Side-chain replacements in an antibody Fv against a bacterial protein

The target was a bacterial RNA polymerase alpha subunit C-terminal domain-containing protein, with this sequence: MKKKVSSTNRRVCSEGHIFYKSTDCPTCPVCEAAKKPIDGFLSLLSAPARRALENSGIKTAAQLAKRTEAEILQLHGMGKATIPILRSVLKSNKLSFRK

The starting antibody Fv was: VH: EVQLVESGGGLVQPGGSLRLSCAASGFVLNIAKFNWVRQAPGKGLEWVGEINILTNYQTTHYAESVKGRFTISRDDSKNSLYLQMNSLKTEDTAVYYCARFPIGEPFGGLELDDEDPWGQGTTVTVSS VL: DIVMTQTPLSLSVTPGQPASISCKSSQSLEGDDDTYLLNWVLQKPGQSPQRLIYEASNRVSGVPDRFSGSGSGTDFTLKISRVEAEDVGVYYCMQDLTWNTFGQGTKLEIK

Residues are numbered sequentially along each chain, rather than by an antibody scheme. Every gain, loss and unchanged result below was estimated by computation, as was every structure, and none was measured.

The site centered on a target helix running from P84 to N93, the loop after it, and a neighboring patch around F41 and L44. In the starting model, VH L54 and Y57 of CDR-H2 covered target L44 and V89, while VH P106 and F107 of CDR-H3 lay against the beginning of the helix. VH E50 formed a salt bridge with target K94. Each mutant was built from the best design so far, the incumbent, and compared with it.

1. VH T59H with VH P106Q gave a large predicted loss. VH T59 had rested on target S92 and hydrogen-bonded to its backbone, while VH P106 had covered target P84 and I85. The mutant could not be placed reliably, so its contacts were unknown. Histidine may have crowded the helix end, or losing proline may have loosened CDR-H3, but the effects could not be separated. The start remained the incumbent.

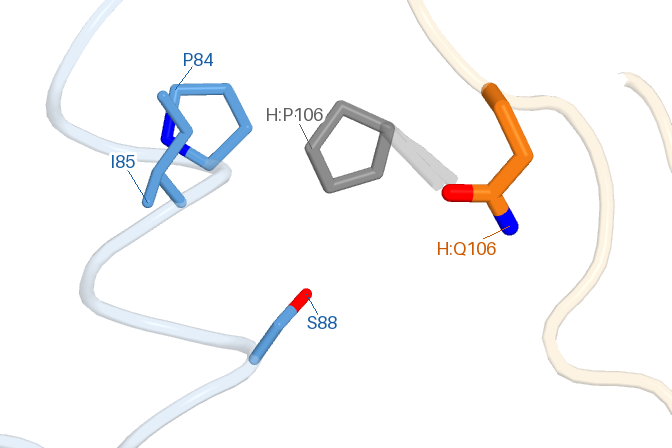
VH P106Q is overlaid on the earlier pose beside target P84, I85 and S88, with the old side chain gray, the new one orange and target residues blue. The close-ups each come from a single predicted structure, whose polar contacts are dashed; the text counts only contacts that most of the models share.

2. VH T55Y and VH Q58L together were predicted to be harmless, with no clear benefit. In CDR-H2, VH T55 had only grazed target A33 and L44, whereas tyrosine settled against L44 in a shifted pose. VH position 58 made no lasting contact as either residue. Extra hydrophobic contact did not by itself ensure a better design, and the pair was dropped.

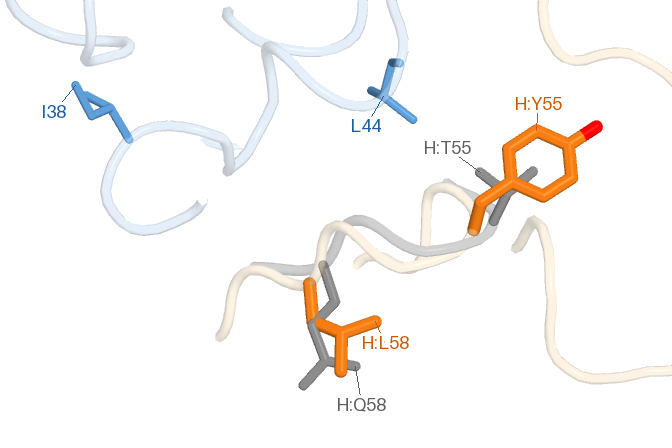
VH T55Y and VH Q58L are shown with target I38 and L44.

3. The mutant carrying VH L110I and VL E55D roughly matched the incumbent in silico. The pose moved, but neither the CDR-H3 position nor the CDR-L2 position held on to the target before or after. Both replacements preserved the side chain's chemical character, which may explain the tolerance. Neither was kept.

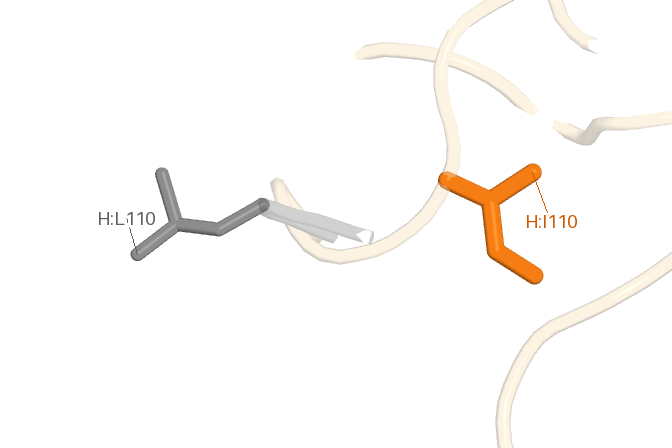
VH L110I is shown with the old binder overlaid on the new pose and no target residue near enough to draw.

4. Pairing VH V28T with VH P106D left the prediction about level. VH V28, in CDR-H1, had brushed target I18, and threonine made no stable contact there. As the pose shifted, VH D106 retained the contact with target P84 but lost I85. Proline therefore seemed dispensable, which cast some suspicion on VH T59H in the first mutant. The incumbent stood.

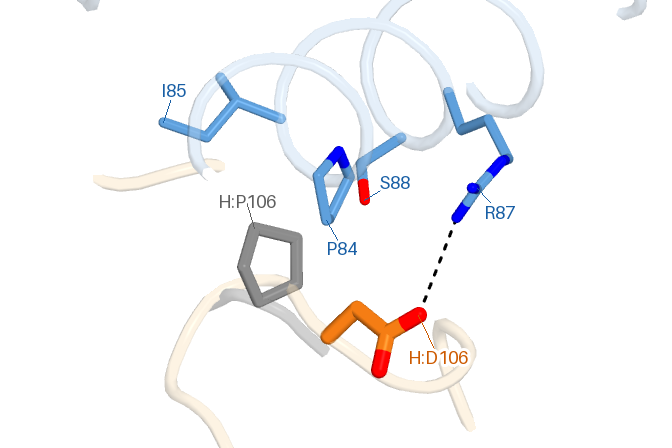
VH P106D is shown with target P84, I85, R87 and S88.

5. With VH T55L and VL G31W, the mutant far outperformed the incumbent in silico. VL G31, in CDR-L1, had made no lasting contact. Tryptophan lay against target R87, K91 and S96 and hydrogen-bonded to the backbone of L95. An indole suits such a surface, because its flat face can cover the aliphatic stems of arginine and lysine while its NH donates a hydrogen bond. VH L55 meanwhile packed against target L44, which threonine had hardly reached. The pose shifted, VL D32 gained a salt bridge to target R87, VL L37 met target K91, and VH P106 left target I85. The contacts suggested a major role for tryptophan, but neither replacement was tested alone. Both entered the new incumbent.

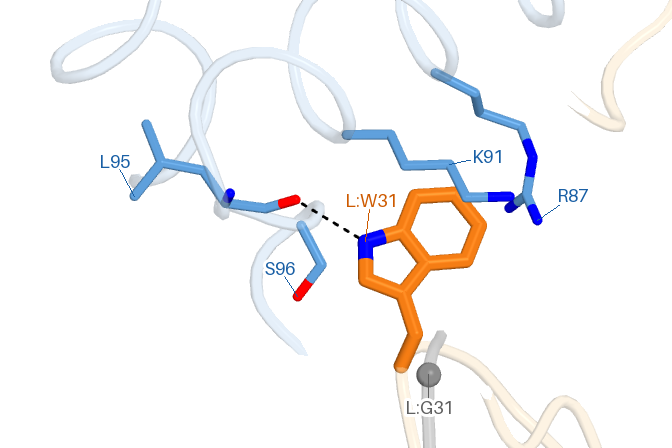
VL G31W is shown with target R87, K91, L95 and S96.

6. VL D32S alone was predicted to be neutral. The aspartate had formed a salt bridge with target R87 but also sat near the negatively charged target E69. Serine held R87 through a hydrogen bond instead. Giving up an attraction and relieving a repulsion plausibly cancelled out, and the incumbent was unchanged.

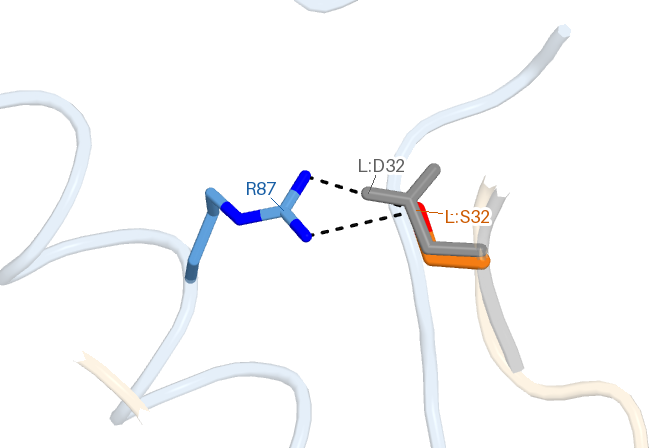
VL D32S is shown with target R87.

7. A predicted loss followed from VH T59Q with VH F107M. VH Q59 leaned on target N93, abandoning threonine's packing and backbone hydrogen bond at S92. VH F107 had by then spanned target L44 and I85, whereas methionine reached only I85. A short hydroxyl side chain and a broad aromatic ring may each have fitted better than a long, flexible substitute, though the blame could not be divided. Both replacements were discarded.

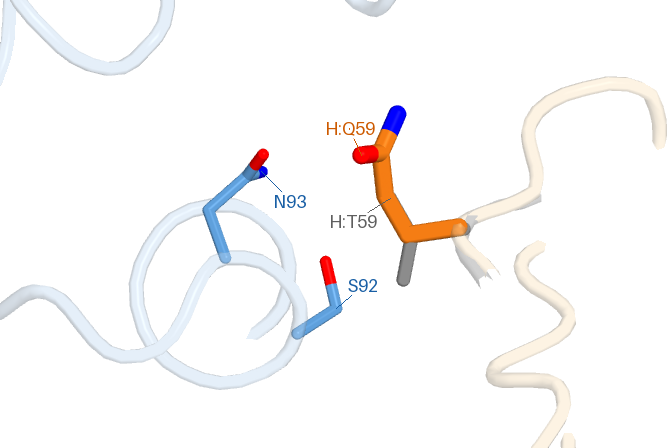
VH T59Q is shown near target S92 and N93, with the old binder overlaid on the new pose.

8. VH Y57Q was predicted to be very harmful. The tyrosine had nestled among target G40, F41, L44 and V89 and hydrogen-bonded to N93, linking the hydrophobic patch to the helix. No dependable pose emerged with glutamine, which can form hydrogen bonds but presumably could not replace the ring's nonpolar surface. Tyrosine stayed.

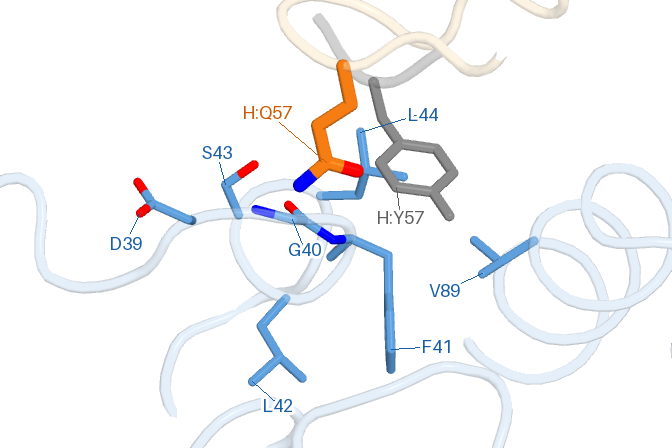
VH Y57Q is overlaid on the earlier pose among target residues including G40, F41, L44 and V89.

9. The combination of VH E50A and VH F107R underperformed by a wide margin in silico. It removed the salt-bridge partner of target K94 and put a positive charge where phenylalanine had covered target L44 and I85. Either could have been costly, particularly as VH K33 had already sat near target K94 in the starting model. The mutant's placement was too uncertain to reveal new contacts, and it was set aside.

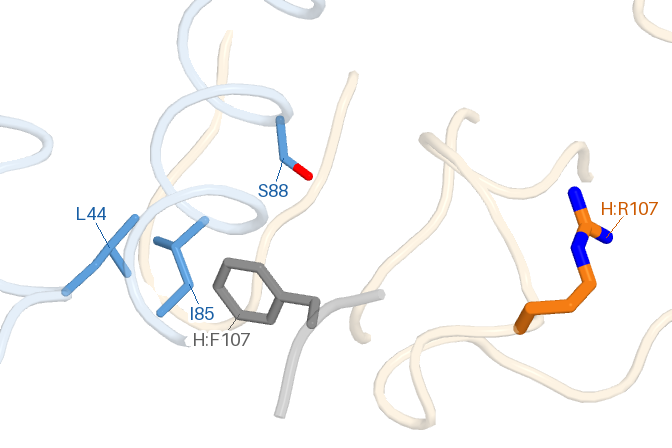
VH F107R is overlaid on the earlier pose beside target L44, I85 and S88.

10. VH E105P probably underperformed in silico. This CDR-H3 glutamate had lain along target R87 and formed a salt bridge with it. Proline made no persistent contact, and the pose moved. Any loss could have reflected the missing charge or proline's constraint on the loop backbone. Glutamate was retained.

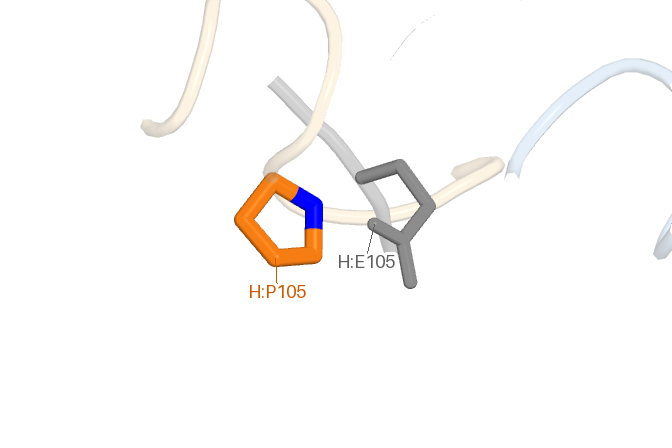
VH E105P is shown with the old binder overlaid on the new pose and no target residue within drawing range.

11. VH E105W produced a predicted loss. Tryptophan found target P84 but gave up both the packing and the salt bridge at R87. Since two very different replacements had removed that pairing and neither had helped, the negative charge seemed the likely asset here. The incumbent held its place.

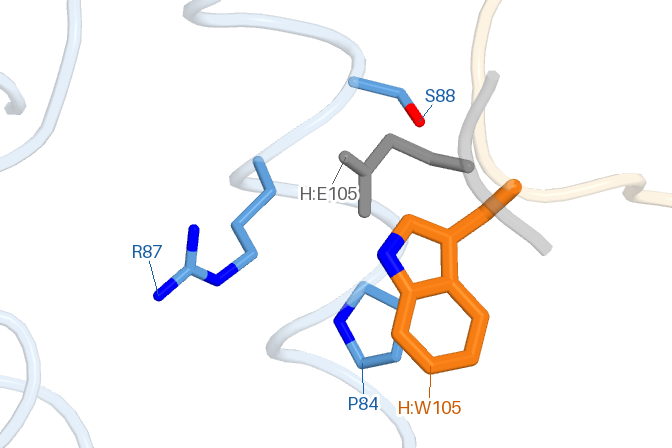
VH E105W is shown near target P84, R87 and S88, with the old binder overlaid on the new pose.

12. VH I103W together with VL D32S was predicted to be helpful. VH I103, in CDR-H3, had used its backbone to hydrogen-bond to target K91. Tryptophan instead spread across target S88, K91 and S92 and hydrogen-bonded to S88, while VL S32 again traded the salt bridge to target R87 for a hydrogen bond. Nearby, VH N52 gained a hydrogen bond to the target S92 backbone, and framework residue VH H61 met target N93. Because VL D32S alone had been neutral, tryptophan most likely drove the gain, perhaps because the small serines left room for a broad ring on the helix. Both replacements were carried forward.

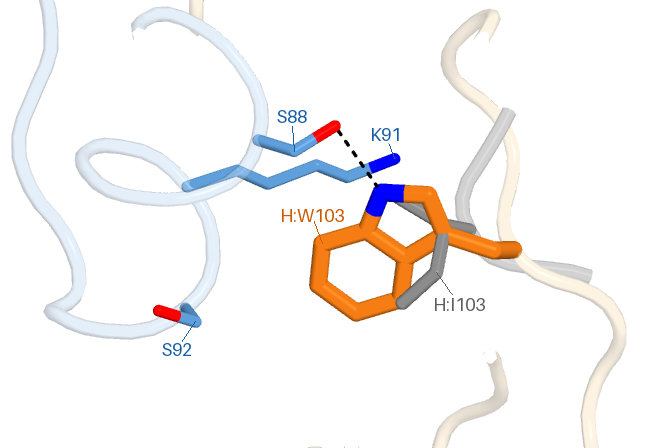
VH I103W is shown with target S88, K91 and S92.

13. The VL W99I mutant outperformed the incumbent in silico. This CDR-L3 tryptophan had only skimmed target K94, and isoleucine had no steady contact, so the position's own contacts did not explain the gain. However, the backbone of neighboring VL T98 acquired a hydrogen bond to target K94, suggesting that a smaller side chain let the loop settle. This mutant became the incumbent.

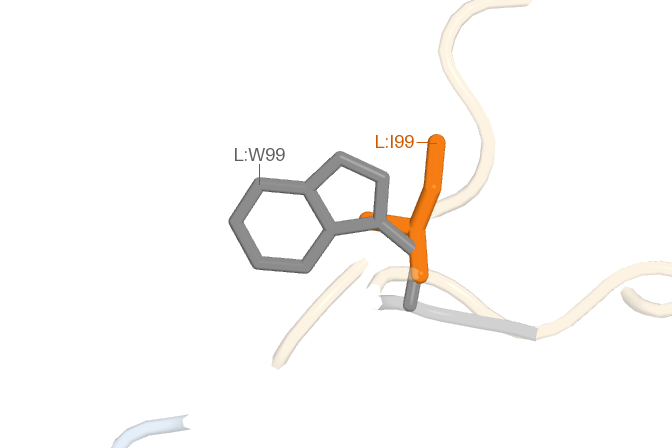
VL W99I is shown with the old binder overlaid on the new pose and no target residue close enough to include.

14. VH G26A plus VH D114E made little predicted difference. VH position 26, in CDR-H1, did not engage the target in either form. In CDR-H3, VH D114 had brushed target K3, and the longer glutamate brushed K3 and K4. Such glancing contacts apparently added little despite the opposite charges, and neither replacement was adopted.

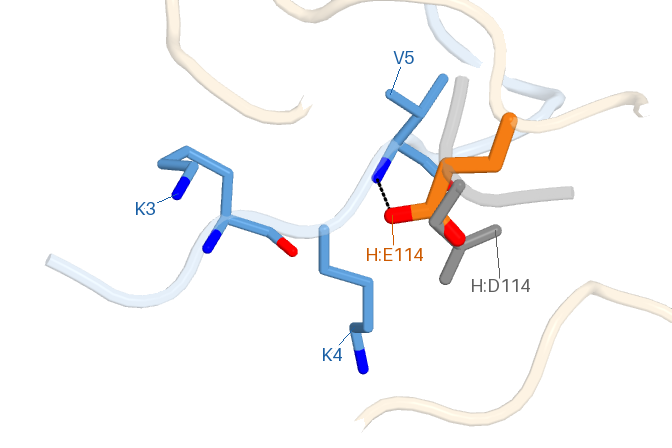
VH D114E is shown with target K3, K4 and V5.

15. For VH L54G with VH G104D, the predicted loss was large. VH L54 had pressed against target S88 and V89, while VH G104 had lightly touched target K91. The mutant yielded no trustworthy pose. Removing leucine may have left a hydrophobic gap, and aspartate may have crowded or strained CDR-H3, but neither cause was isolated. The incumbent was kept.

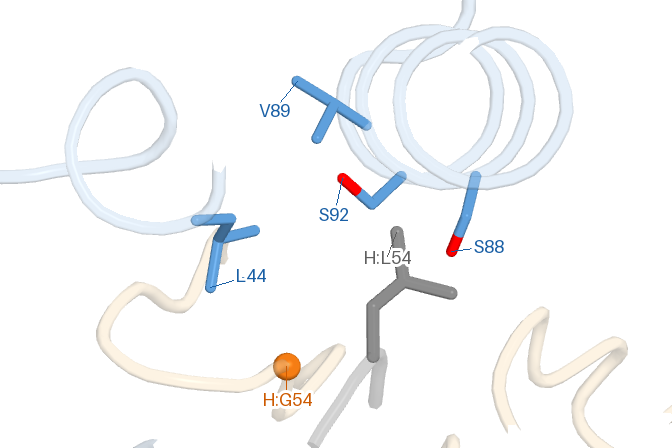
VH L54G is shown with target L44, S88, V89 and S92.

The best design overall was mutant 13, which carried VH T55L and I103W with VL G31W, D32S and W99I. It far outperformed the start in silico, and its interface was modelled with confidence.

Its sequence was: VH: EVQLVESGGGLVQPGGSLRLSCAASGFVLNIAKFNWVRQAPGKGLEWVGEINILLNYQTTHYAESVKGRFTISRDDSKNSLYLQMNSLKTEDTAVYYCARFPWGEPFGGLELDDEDPWGQGTTVTVSS VL: DIVMTQTPLSLSVTPGQPASISCKSSQSLEWSDDTYLLNWVLQKPGQSPQRLIYEASNRVSGVPDRFSGSGSGTDFTLKISRVEAEDVGVYYCMQDLTINTFGQGTKLEIK

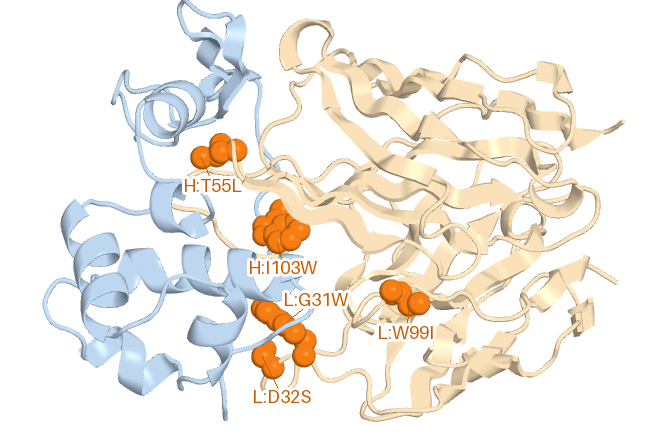
The whole final complex is shown with the target pale blue, the binder pale orange and side chains that differ from the start as orange spheres.

Against this target, the predictions favored nonpolar cover over F41, L44, I85 and V89. The aromatic ring of VH Y57 had the clearest support, with leucines at VH 54 and 55 and phenylalanine at VH 107 supported only by paired replacements. Along the target helix from R87 to S92, they favored tryptophans that both packed and hydrogen-bonded, at VH 103 and probably VL 31. The preferred designs also kept acidic partners for target R87 and K94, at VH 105 and VH 50 respectively, and a short hydrogen-bonding residue at VH 59 beside target S92.

The predictions argued against putting polar, charged or tiny residues in the hydrophobic cover, and against surrendering those VH salt bridges. Bulk was not useful everywhere: tryptophan fared worse than glutamate at VH 105 and worse than isoleucine at VL 99, while conservative replacements at the fringe changed little.